# Shaping a nanobody against the molybdopterin synthase sulfur carrier subunit

A single tyrosine marks the binding site on this target, the molybdopterin synthase sulfur carrier subunit from Laurasiatheria. It sits in a loop beside a largely hydrophobic patch of strands.

Target sequence: MVPRCQVEVLYFAKSAEITGIRSETISVPQEIKALQLWNEIETRHPRLADVRNQVIFAVRQEYVELGDQLLLLQSGDEIAIIPPISGG

Starting nanobody: QVQLVESGGGLVQAGGSLRLSCAVSGRTFSDGAMGWFRQAPGKEREFVATIIWSIGVKLYADSVKGRFTISRDTAKNMVFLQMNSLKIEDTALYYCAVSRNYGFDLKDPKGGYDYWGQGTQVTVSS

The two are predicted to dock like this:
Amino acid sequence: MVPRCQVEVLYFAKSAEITGIRSETISVPQEIKALQLWNEIETRHPRLADVRNQVIFAVRQEYVELGDQLLLLQSGDEIAIIPPISGG
Amino acid sequence: QVQLVESGGGLVQAGGSLRLSCAVSGRTFSDGAMGWFRQAPGKEREFVATIIWSIGVKLYADSVKGRFTISRDTAKNMVFLQMNSLKIEDTALYYCAVSRNYGFDLKDPKGGYDYWGQGTQVTVSS
């Protein structure tokens, strides 16, 4: 059984528009694959699927490729969802 | 007019450390990314690290992750590369680059980086 922690998800640009909020705290397993973490966030905000292939996904201000990379999280860690800046 | 000036290169023993600096003058690139690339003789320029300026999110090449740390000083319009545990294969001319936005592959030296410095040499000896 994997312990859970409380992380803060930060939504930038289009992702903030999609979710209607700039941040939220969510409970996730401390040990989780990057893609699984994205899926937990997307489940809470299904329209984030619209930007999934365009976003920079970051943990503790460091880019993480969405895939099988195993993340070790602690309460208070920040997850950033950063779609590209567009001109309009 | 935009200028990028790198400094901090030099000769260092394997296992040693260096800190590179890049100062950007002429304008602020608040919507962009600023980073480091390197080129060894006879090789293509390759990605080292970049930082998304306004947000502070960092990207690293796999070959340097855990050894190099990029950071920024937004007030001074500067970016830094702390290089620890240097290896002979890190020997290269290190370039600072900056972009107006980050809507491109930030790891691609042929992507959307608009301005480049002239480079600072890092040489790692055994």
């Amino acid at each position: 059984m994997v312990p859970r922690c409380q992380v803060e998800v930060l939504y930038f640009a289009k992702s903030a528009e999609i979710t209607g909020i700039r941040s939220e705290t969510i409970s996730v397993p401390q040990e989780i694959k990057a893609l699984q973490l994205w899926n937990e966030i997307e489940t809470r905000h299904p329209r984030l699927a619209d930007v999934r292939n365009q976003v920079i996904f970051a943990v503790r201000q460091e880019y993480v490729e969405l895939g099988d990379q195993l993340l070790l999280l602690q309460s208070g860690d920040e997850i950033a969802i950063i779609p590209p800046i567009s001109g309009g | 007019q935009v200028q990028l000036v790198e400094s901090g290169g030099g000769l260092v023993q394997a296992g040693g450390s260096l800190r590179l600096s890049c100062a950007v003058s002429g304008r602020t690139f608040s919507d962009g990314a600023m980073g480091w690339f390197r080129q060894a003789p006879g090789k293509e320029r390759e990605f080292v690290a970049t930082i998304i300026w306004s947000i502070g999110v960092k990207l690293y090449a796999d070959s340097v992750k855990g050894r190099f740390t990029i950071s920024r000083d937004t007030a001074k319009n500067m970016v830094f590369l702390q290089m620890n545990s240097l290896k002979i294969e890190d020997t290269a001319l290190y370039y600072c680059a900056v972009s107006r936005n980050y809507g491109f592959d930030l790891k691609d030296p042929k992507g959307g980086y608009d301005y480049w410095g002239q480079g600072t040499q890092v040489t790692v000896s055994s």

All structures and binding effects here were predicted from computer models, not measured. Numbering is sequential along each chain, not by an antibody scheme. Substitutions were always in the binder, and each variant was made from and compared with the best design so far, the working design.

At the start, the binder's CDR2 lay across target Phe12, Ile56, Ala58 and Ile82 and paired its backbone with the loop carrying that tyrosine, Tyr63. CDR3 reached both Tyr63 and the target's tail at Pro84 and Ile85.

## The tyrosine loop and the tail

Asp31→Ala, Gly56→Arg and Lys107→Gln together gave a large predicted loss. Asp31 in CDR1 had grazed target Ile85, Gly56 in CDR2 had grazed target Gln61, and Lys107 in CDR3 had rested on target Tyr63. The variant had no reliable binding pose, so its new contacts could not be read.

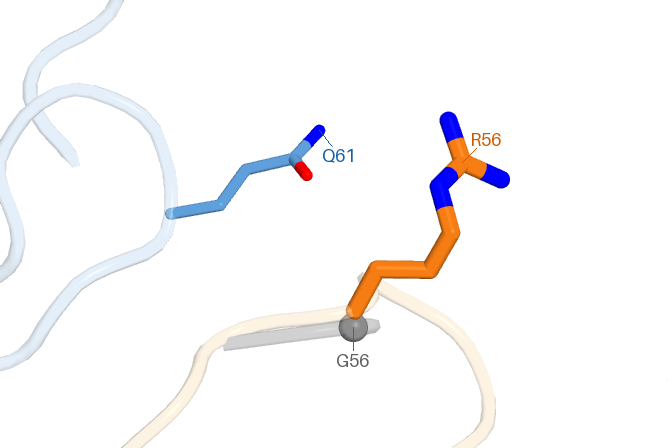
Binder Gly56→Arg near target Gln61, with the old side chain gray, the new one orange and target residues blue, as in all close-ups. Dashes in these pictures mark polar contacts in a single prediction; only those that persist from model to model count as bonds in the text.

Ile55→Asp, Lys58→Arg and Tyr102→Phe were predicted to destabilize the complex greatly, and no dependable pose emerged. Ile55 had covered target Phe12 and Ile82, where burying an aspartate would plausibly be costly.

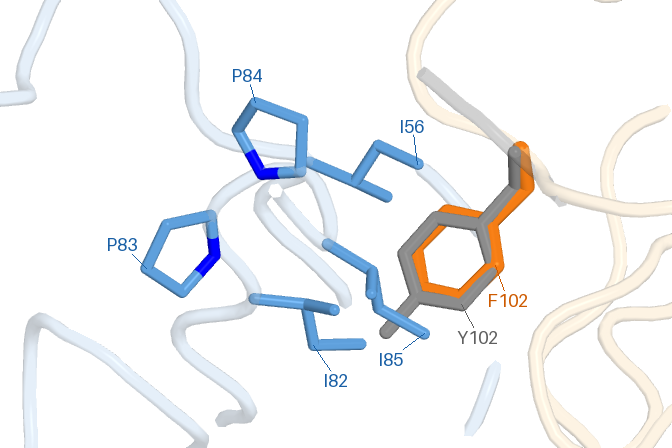
Binder Tyr102→Phe, laid onto the earlier design's pose, with target Ile56, Ile82 and Pro83 to Ile85.

Pairing Asp31→Tyr with Lys107→Ile brought a large predicted loss. The original residues had met target Ile85 and Tyr63, respectively, but without a credible new pose the cause remained unclear.

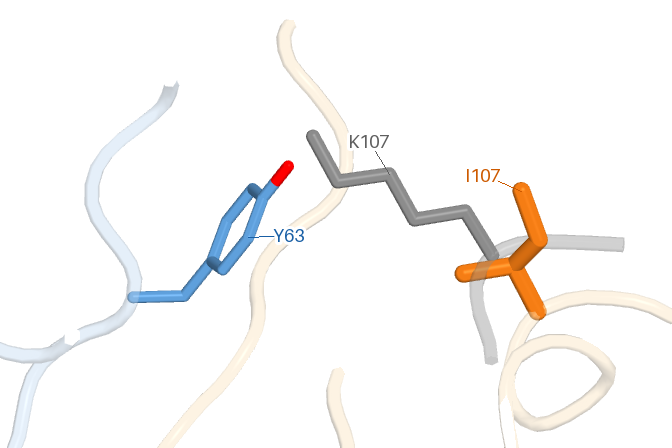
Binder Lys107→Ile beside target Tyr63.

Tyr102→Phe with Lys107→Phe gave a predicted gain and became the working design. Phe102 kept the tyrosine's contacts with target Ile82, Pro84 and Ile85, Phe107 stayed against target Tyr63, and binder Asn101 picked up target Ser86. Shedding a hydroxyl near nonpolar residues and placing ring against ring could each have helped.

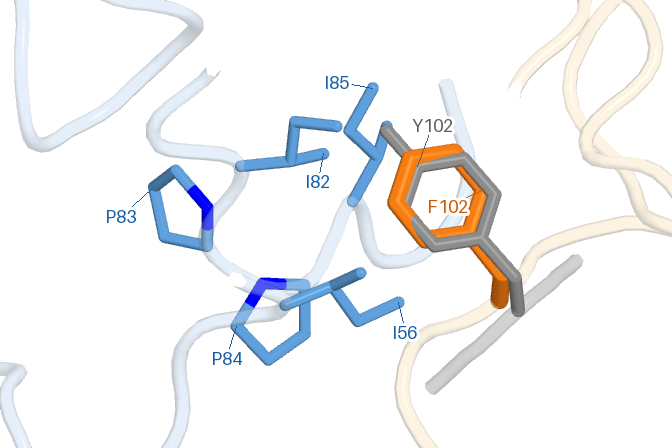
Binder Tyr102→Phe among target Ile56, Ile82 and Pro83 to Ile85.

## CDR2 and the strand surface

The combination of Ile52→Pro, Lys58→Arg and Leu59→Tyr was predicted to destabilize the complex severely and could not be docked reliably. Ile52 had touched target Ile56, Lys58 had made backbone hydrogen bonds with target Gln61 and Tyr63, and Leu59 had leaned on Tyr63. Proline lacks an amide hydrogen and may have distorted the start of CDR2.

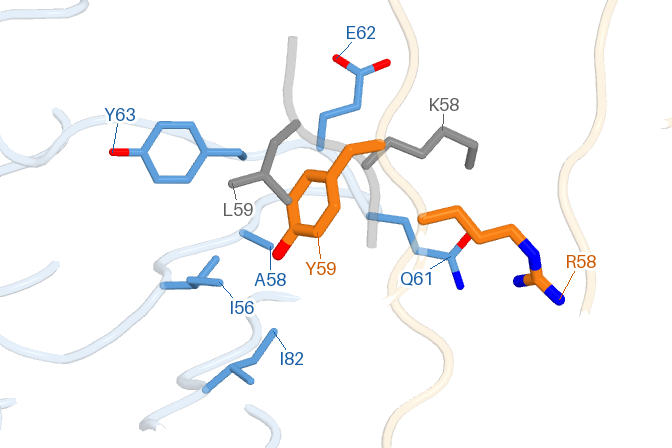
Binder Leu59→Tyr and Lys58→Arg near target Ile56, Ala58 and Gln61 to Tyr63.

Ile55→Tyr and Lys58→Arg were predicted to stabilize the complex, and both were carried forward. Tyr55 retained the isoleucine's packing on target Phe12 and Ile82 and its backbone hydrogen bond to target Gln61. It also spread onto target Leu10, Gln61 and Ala80 and hydrogen-bonded to target Glu78, as suits a greasy ring with a polar tip.

Arg58 preserved the backbone pairing while adding packing on target Gln61 and a hydrogen bond to the backbone of target Arg60. Its presence in two earlier losing variants shows how little a combined result says about one substitution.

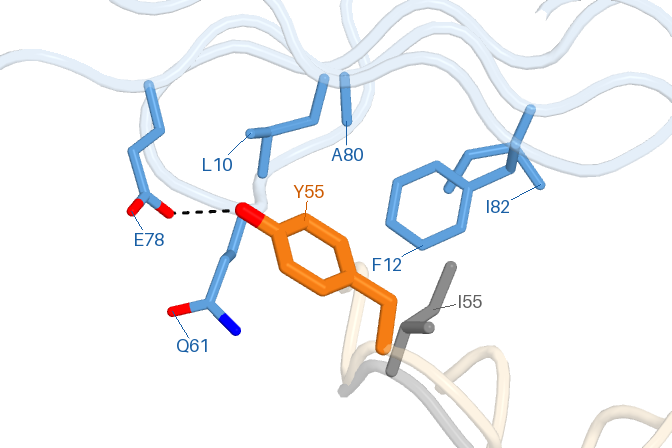
Binder Ile55→Tyr with target Leu10, Phe12, Gln61, Glu78, Ala80 and Ile82.

A large predicted loss followed Tyr55→Thr with Arg58→Asn. No trustworthy pose was found, and the shorter side chains probably could not span the distances to target Glu78 and Arg60.

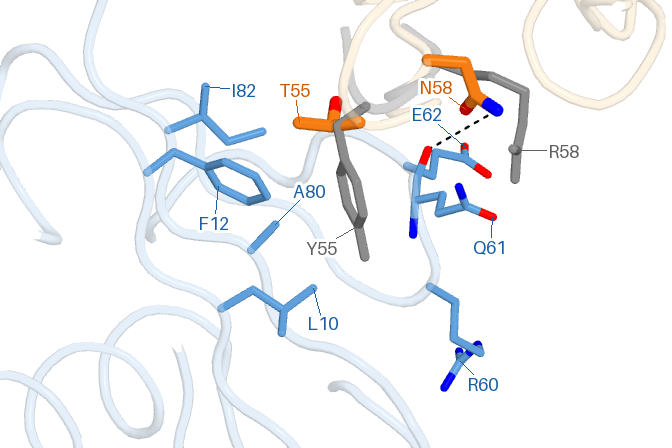
Binder Tyr55→Thr and Arg58→Asn near target Leu10, Phe12 and Arg60 to Glu62.

Tyr55→Asn, Gly56→Ala and Phe102→Tyr produced a large predicted loss. Asn55 held on to target Phe12 and the backbone bond to Gln61, but gave up the rest of the ring's packing and the bond to Glu78, a likely cost. Ala56, like the glycine, only brushed target Gln61. Tyr102 touched target Ile85 instead of Ile56, which Phe102 had by then reached.

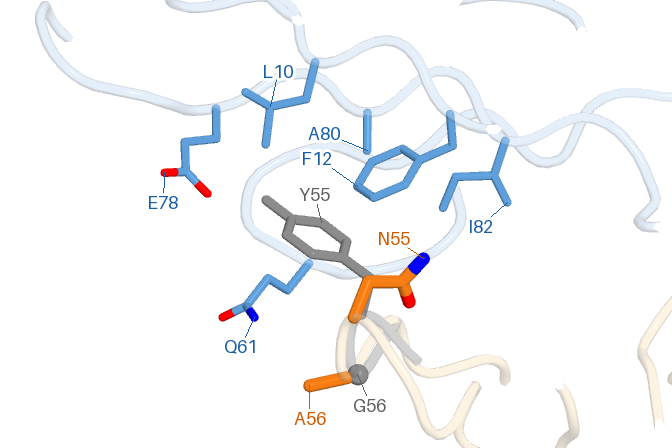
Binder Tyr55→Asn and Gly56→Ala with target Leu10, Phe12, Gln61 and Glu78.

With Ile52→Leu, Gly56→Asp and Leu59→Tyr, the predicted loss was large. The pose was too uncertain to show what became of the contacts with target Ile56, Gln61 and Tyr63. Glycine permits backbone angles that other residues resist, so replacing it may have strained CDR2.

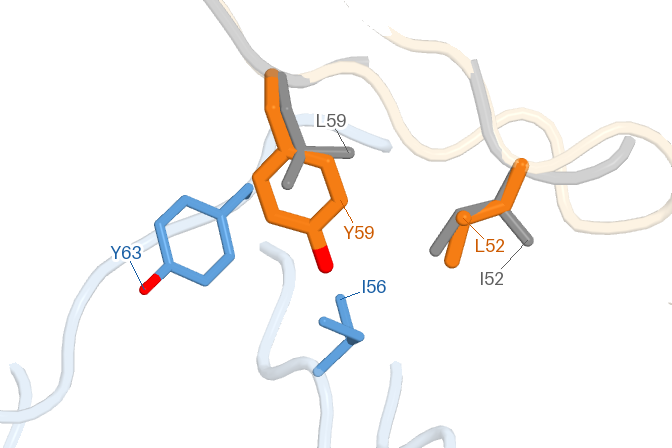
Binder Leu59→Tyr and Ile52→Leu, laid onto the earlier design's pose, with target Ile56 and Tyr63.

Tyr55→Arg, Val57→Ile and Phe107→Arg were predicted to destabilize the complex sharply, leaving no convincing pose. Val57 had sat on target Ala58 and Gln61. The arginines put charges where rings had covered target Phe12 and Tyr63, which may have been unfavorable.

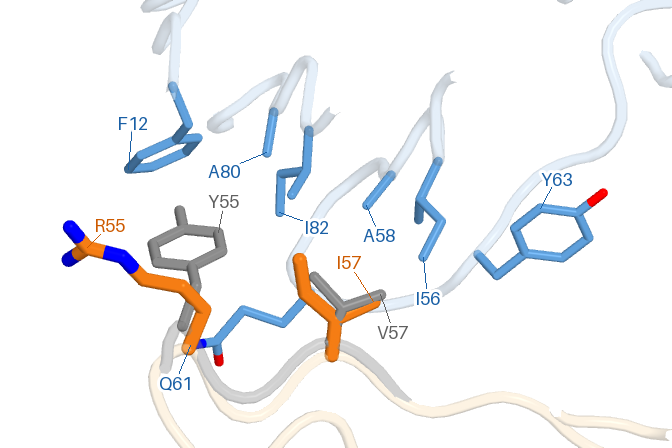
Binder Val57→Ile and Tyr55→Arg near target Phe12, Ala58, Gln61 and Tyr63.

## Where the strands meet the tail

Ile52→Leu, Asn101→Ile and Phe102→Trp yielded a predicted gain, making this the working design. Leu52 reached target Ile82 as well as Ile56. Asn101 had been only skimming target Ser86, whereas Ile101 packed against target Ile85 and Gly87.

Trp102 kept target Ile56, Ile82 and Pro84, added Pro83, and formed a backbone-to-backbone hydrogen bond with Ile85. Binder Arg58 also gained a salt bridge to target Glu62. Fuller coverage of the nonpolar tail is a reasonable explanation, though no single substitution could be credited.

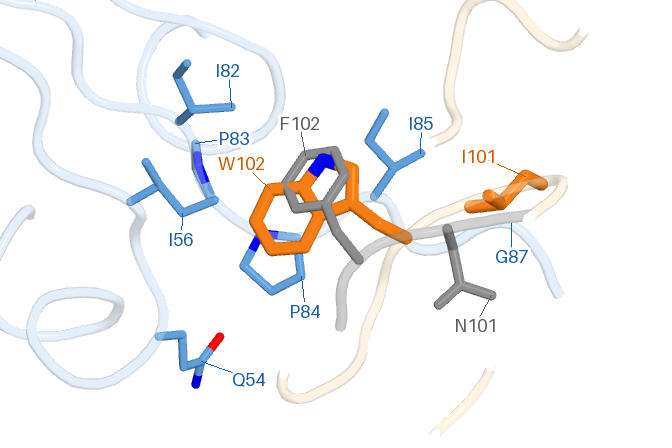
Binder Phe102→Trp and Asn101→Ile with target Ile56, Ile82, Pro83 to Ile85 and Gly87.

Leu52→Ala with Tyr55→Trp led to a large predicted loss and no well-defined pose. Alanine would hardly reach target Ile56 and Ile82, while tryptophan is bulkier than tyrosine and lacks the hydroxyl suited to target Glu78.

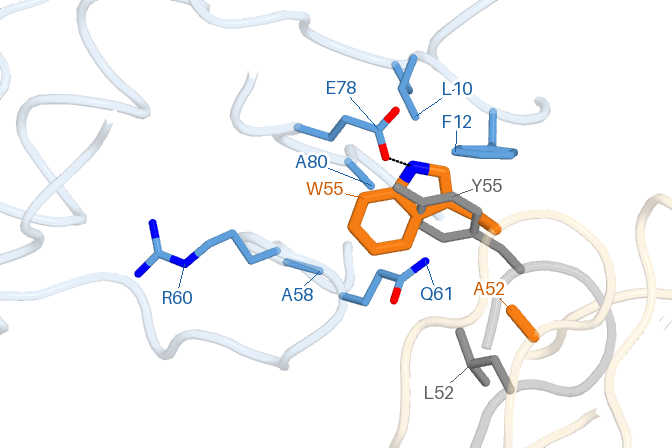
Binder Tyr55→Trp and Leu52→Ala near target Leu10, Phe12, Gln61 and Glu78.

Arg58→Asn and Trp102→Leu were predicted to destabilize the complex greatly. The backbone bonds to target Gln61, Tyr63 and Ile85 survived. However, Asn58 lost the arginine's other interactions, including the salt bridge, Leu102 lost the tryptophan's packing, and binder Ile101 left target Ile85 and Gly87. Backbone pairing alone apparently could not make up for these side chains.

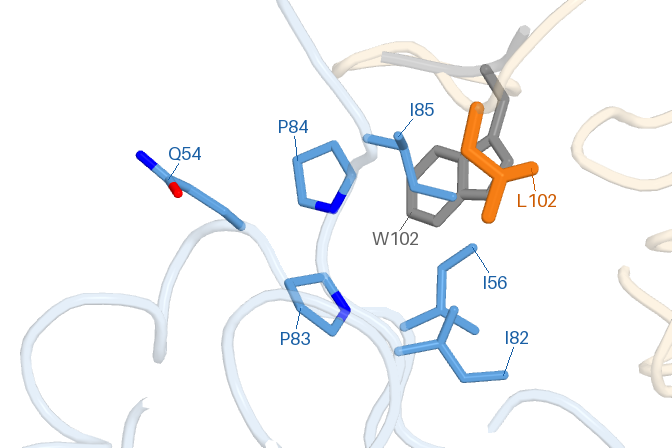
Binder Trp102→Leu with target Gln54, Ile56, Ile82 and Pro83 to Ile85.

For Tyr55→Glu with Trp102→Tyr, the result was a predicted loss. Glu55 touched target Phe12 and Ile82 and kept the backbone bond to Gln61, but lost Leu10, Ala80 and the bond to Glu78, whose charge it might repel. Tyr102 packed only on target Ile82 and Ile85, without the backbone bond, and binder Val57 lost contact with target Glu62.

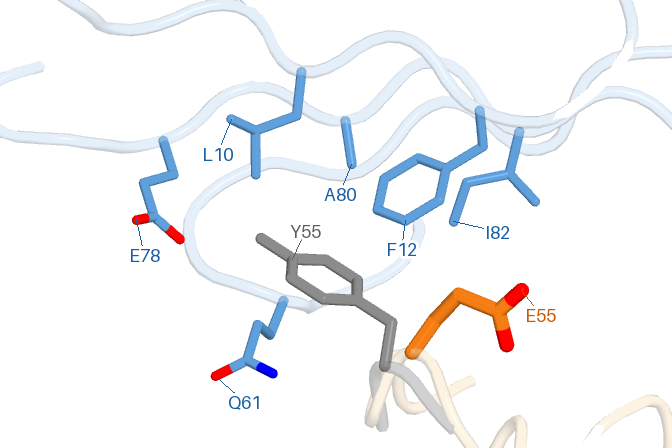
Binder Tyr55→Glu with target Leu10, Phe12, Gln61, Glu78, Ala80 and Ile82.

## Around Gln61 and Tyr63

Val57→Ile, Leu59→Phe and Phe107→Met were predicted to destabilize the complex. Ile57 traded target Glu62 for Ile82, and Phe59 added target Ile56, but Met107 scarcely met target Tyr63. Binder Leu52 left target Ile82, while Tyr55 moved onto it and off Leu10 and Gln61. The extra bulk may have displaced CDR2.

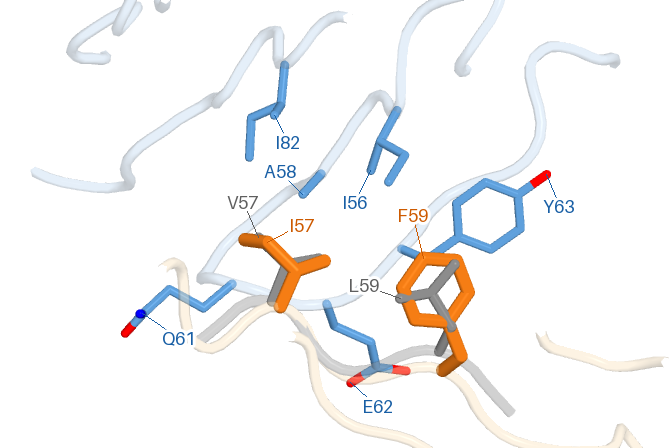
Binder Val57→Ile and Leu59→Phe with target Ile56, Ala58, Gln61 to Tyr63 and Ile82.

Tyr55→Gly with Ile101→Gly caused a large predicted loss, with no reliable pose. This removed side chains from both the strand patch around target Phe12 and the tail at Ile85, and probably loosened both binder loops.

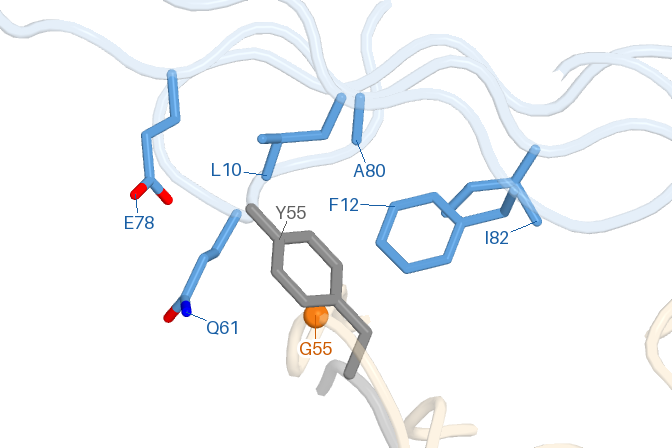
Binder Tyr55→Gly with target Leu10, Phe12, Gln61, Glu78, Ala80 and Ile82.

Gly56→His and Phe107→Trp gave a large predicted loss. His56 still only grazed target Gln61, and Trp107 made no lasting contact, leaving the phenylalanine's place on target Tyr63. Binder Leu52 lost target Ile82, and Tyr55 shifted onto it, giving up Leu10 and the backbone bond to Gln61. Either substitution could have disturbed the fit.

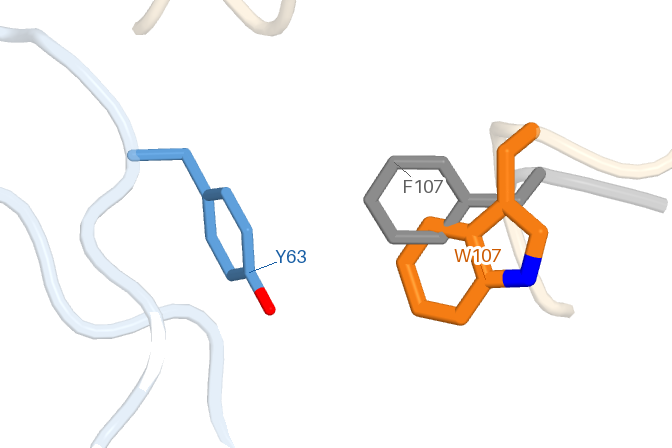
Binder Phe107→Trp beside target Tyr63.

## What the target asks of a binder

The best design overall carried Ile52→Leu, Ile55→Tyr, Lys58→Arg, Asn101→Ile, Tyr102→Trp and Lys107→Phe. It showed a large predicted gain over the start and a confidently modelled interface.

Final nanobody: QVQLVESGGGLVQAGGSLRLSCAVSGRTFSDGAMGWFRQAPGKEREFVATILWSYGVRLYADSVKGRFTISRDTAKNMVFLQMNSLKIEDTALYYCAVSRIWGFDLFDPKGGYDYWGQGTQVTVSS

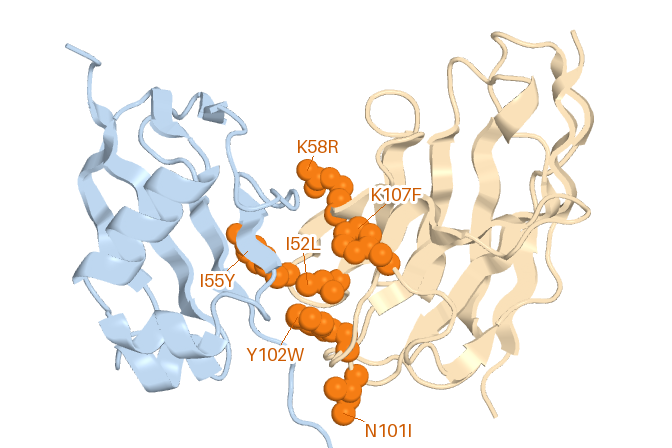
The final complex, with the target pale blue, the binder pale orange and side chains that differ from the start as orange spheres.

Because substitutions always came in groups, preferences at single positions remain inferences. On the strands, the predictions favor tyrosine at binder position 55, covering target Leu10, Phe12 and Ala80 while bonding to Glu78, with leucine at 52 on target Ile56 and Ile82. At the target's tyrosine loop, they favor backbone pairing through Arg58, whose side chain reaches Glu62, and packing on Tyr63 by Val57, Leu59 and Phe107. Along the tail, they favor a branched hydrophobic residue at binder position 101 and tryptophan at 102.

The predictions argue against small or charged residues at 55, shortening Arg58 or Trp102, and adding bulk at 57 or 59. Tryptophan at 55 or 107 appeared only in variants with predicted losses, as did every replacement of Gly56, so that glycine is best kept.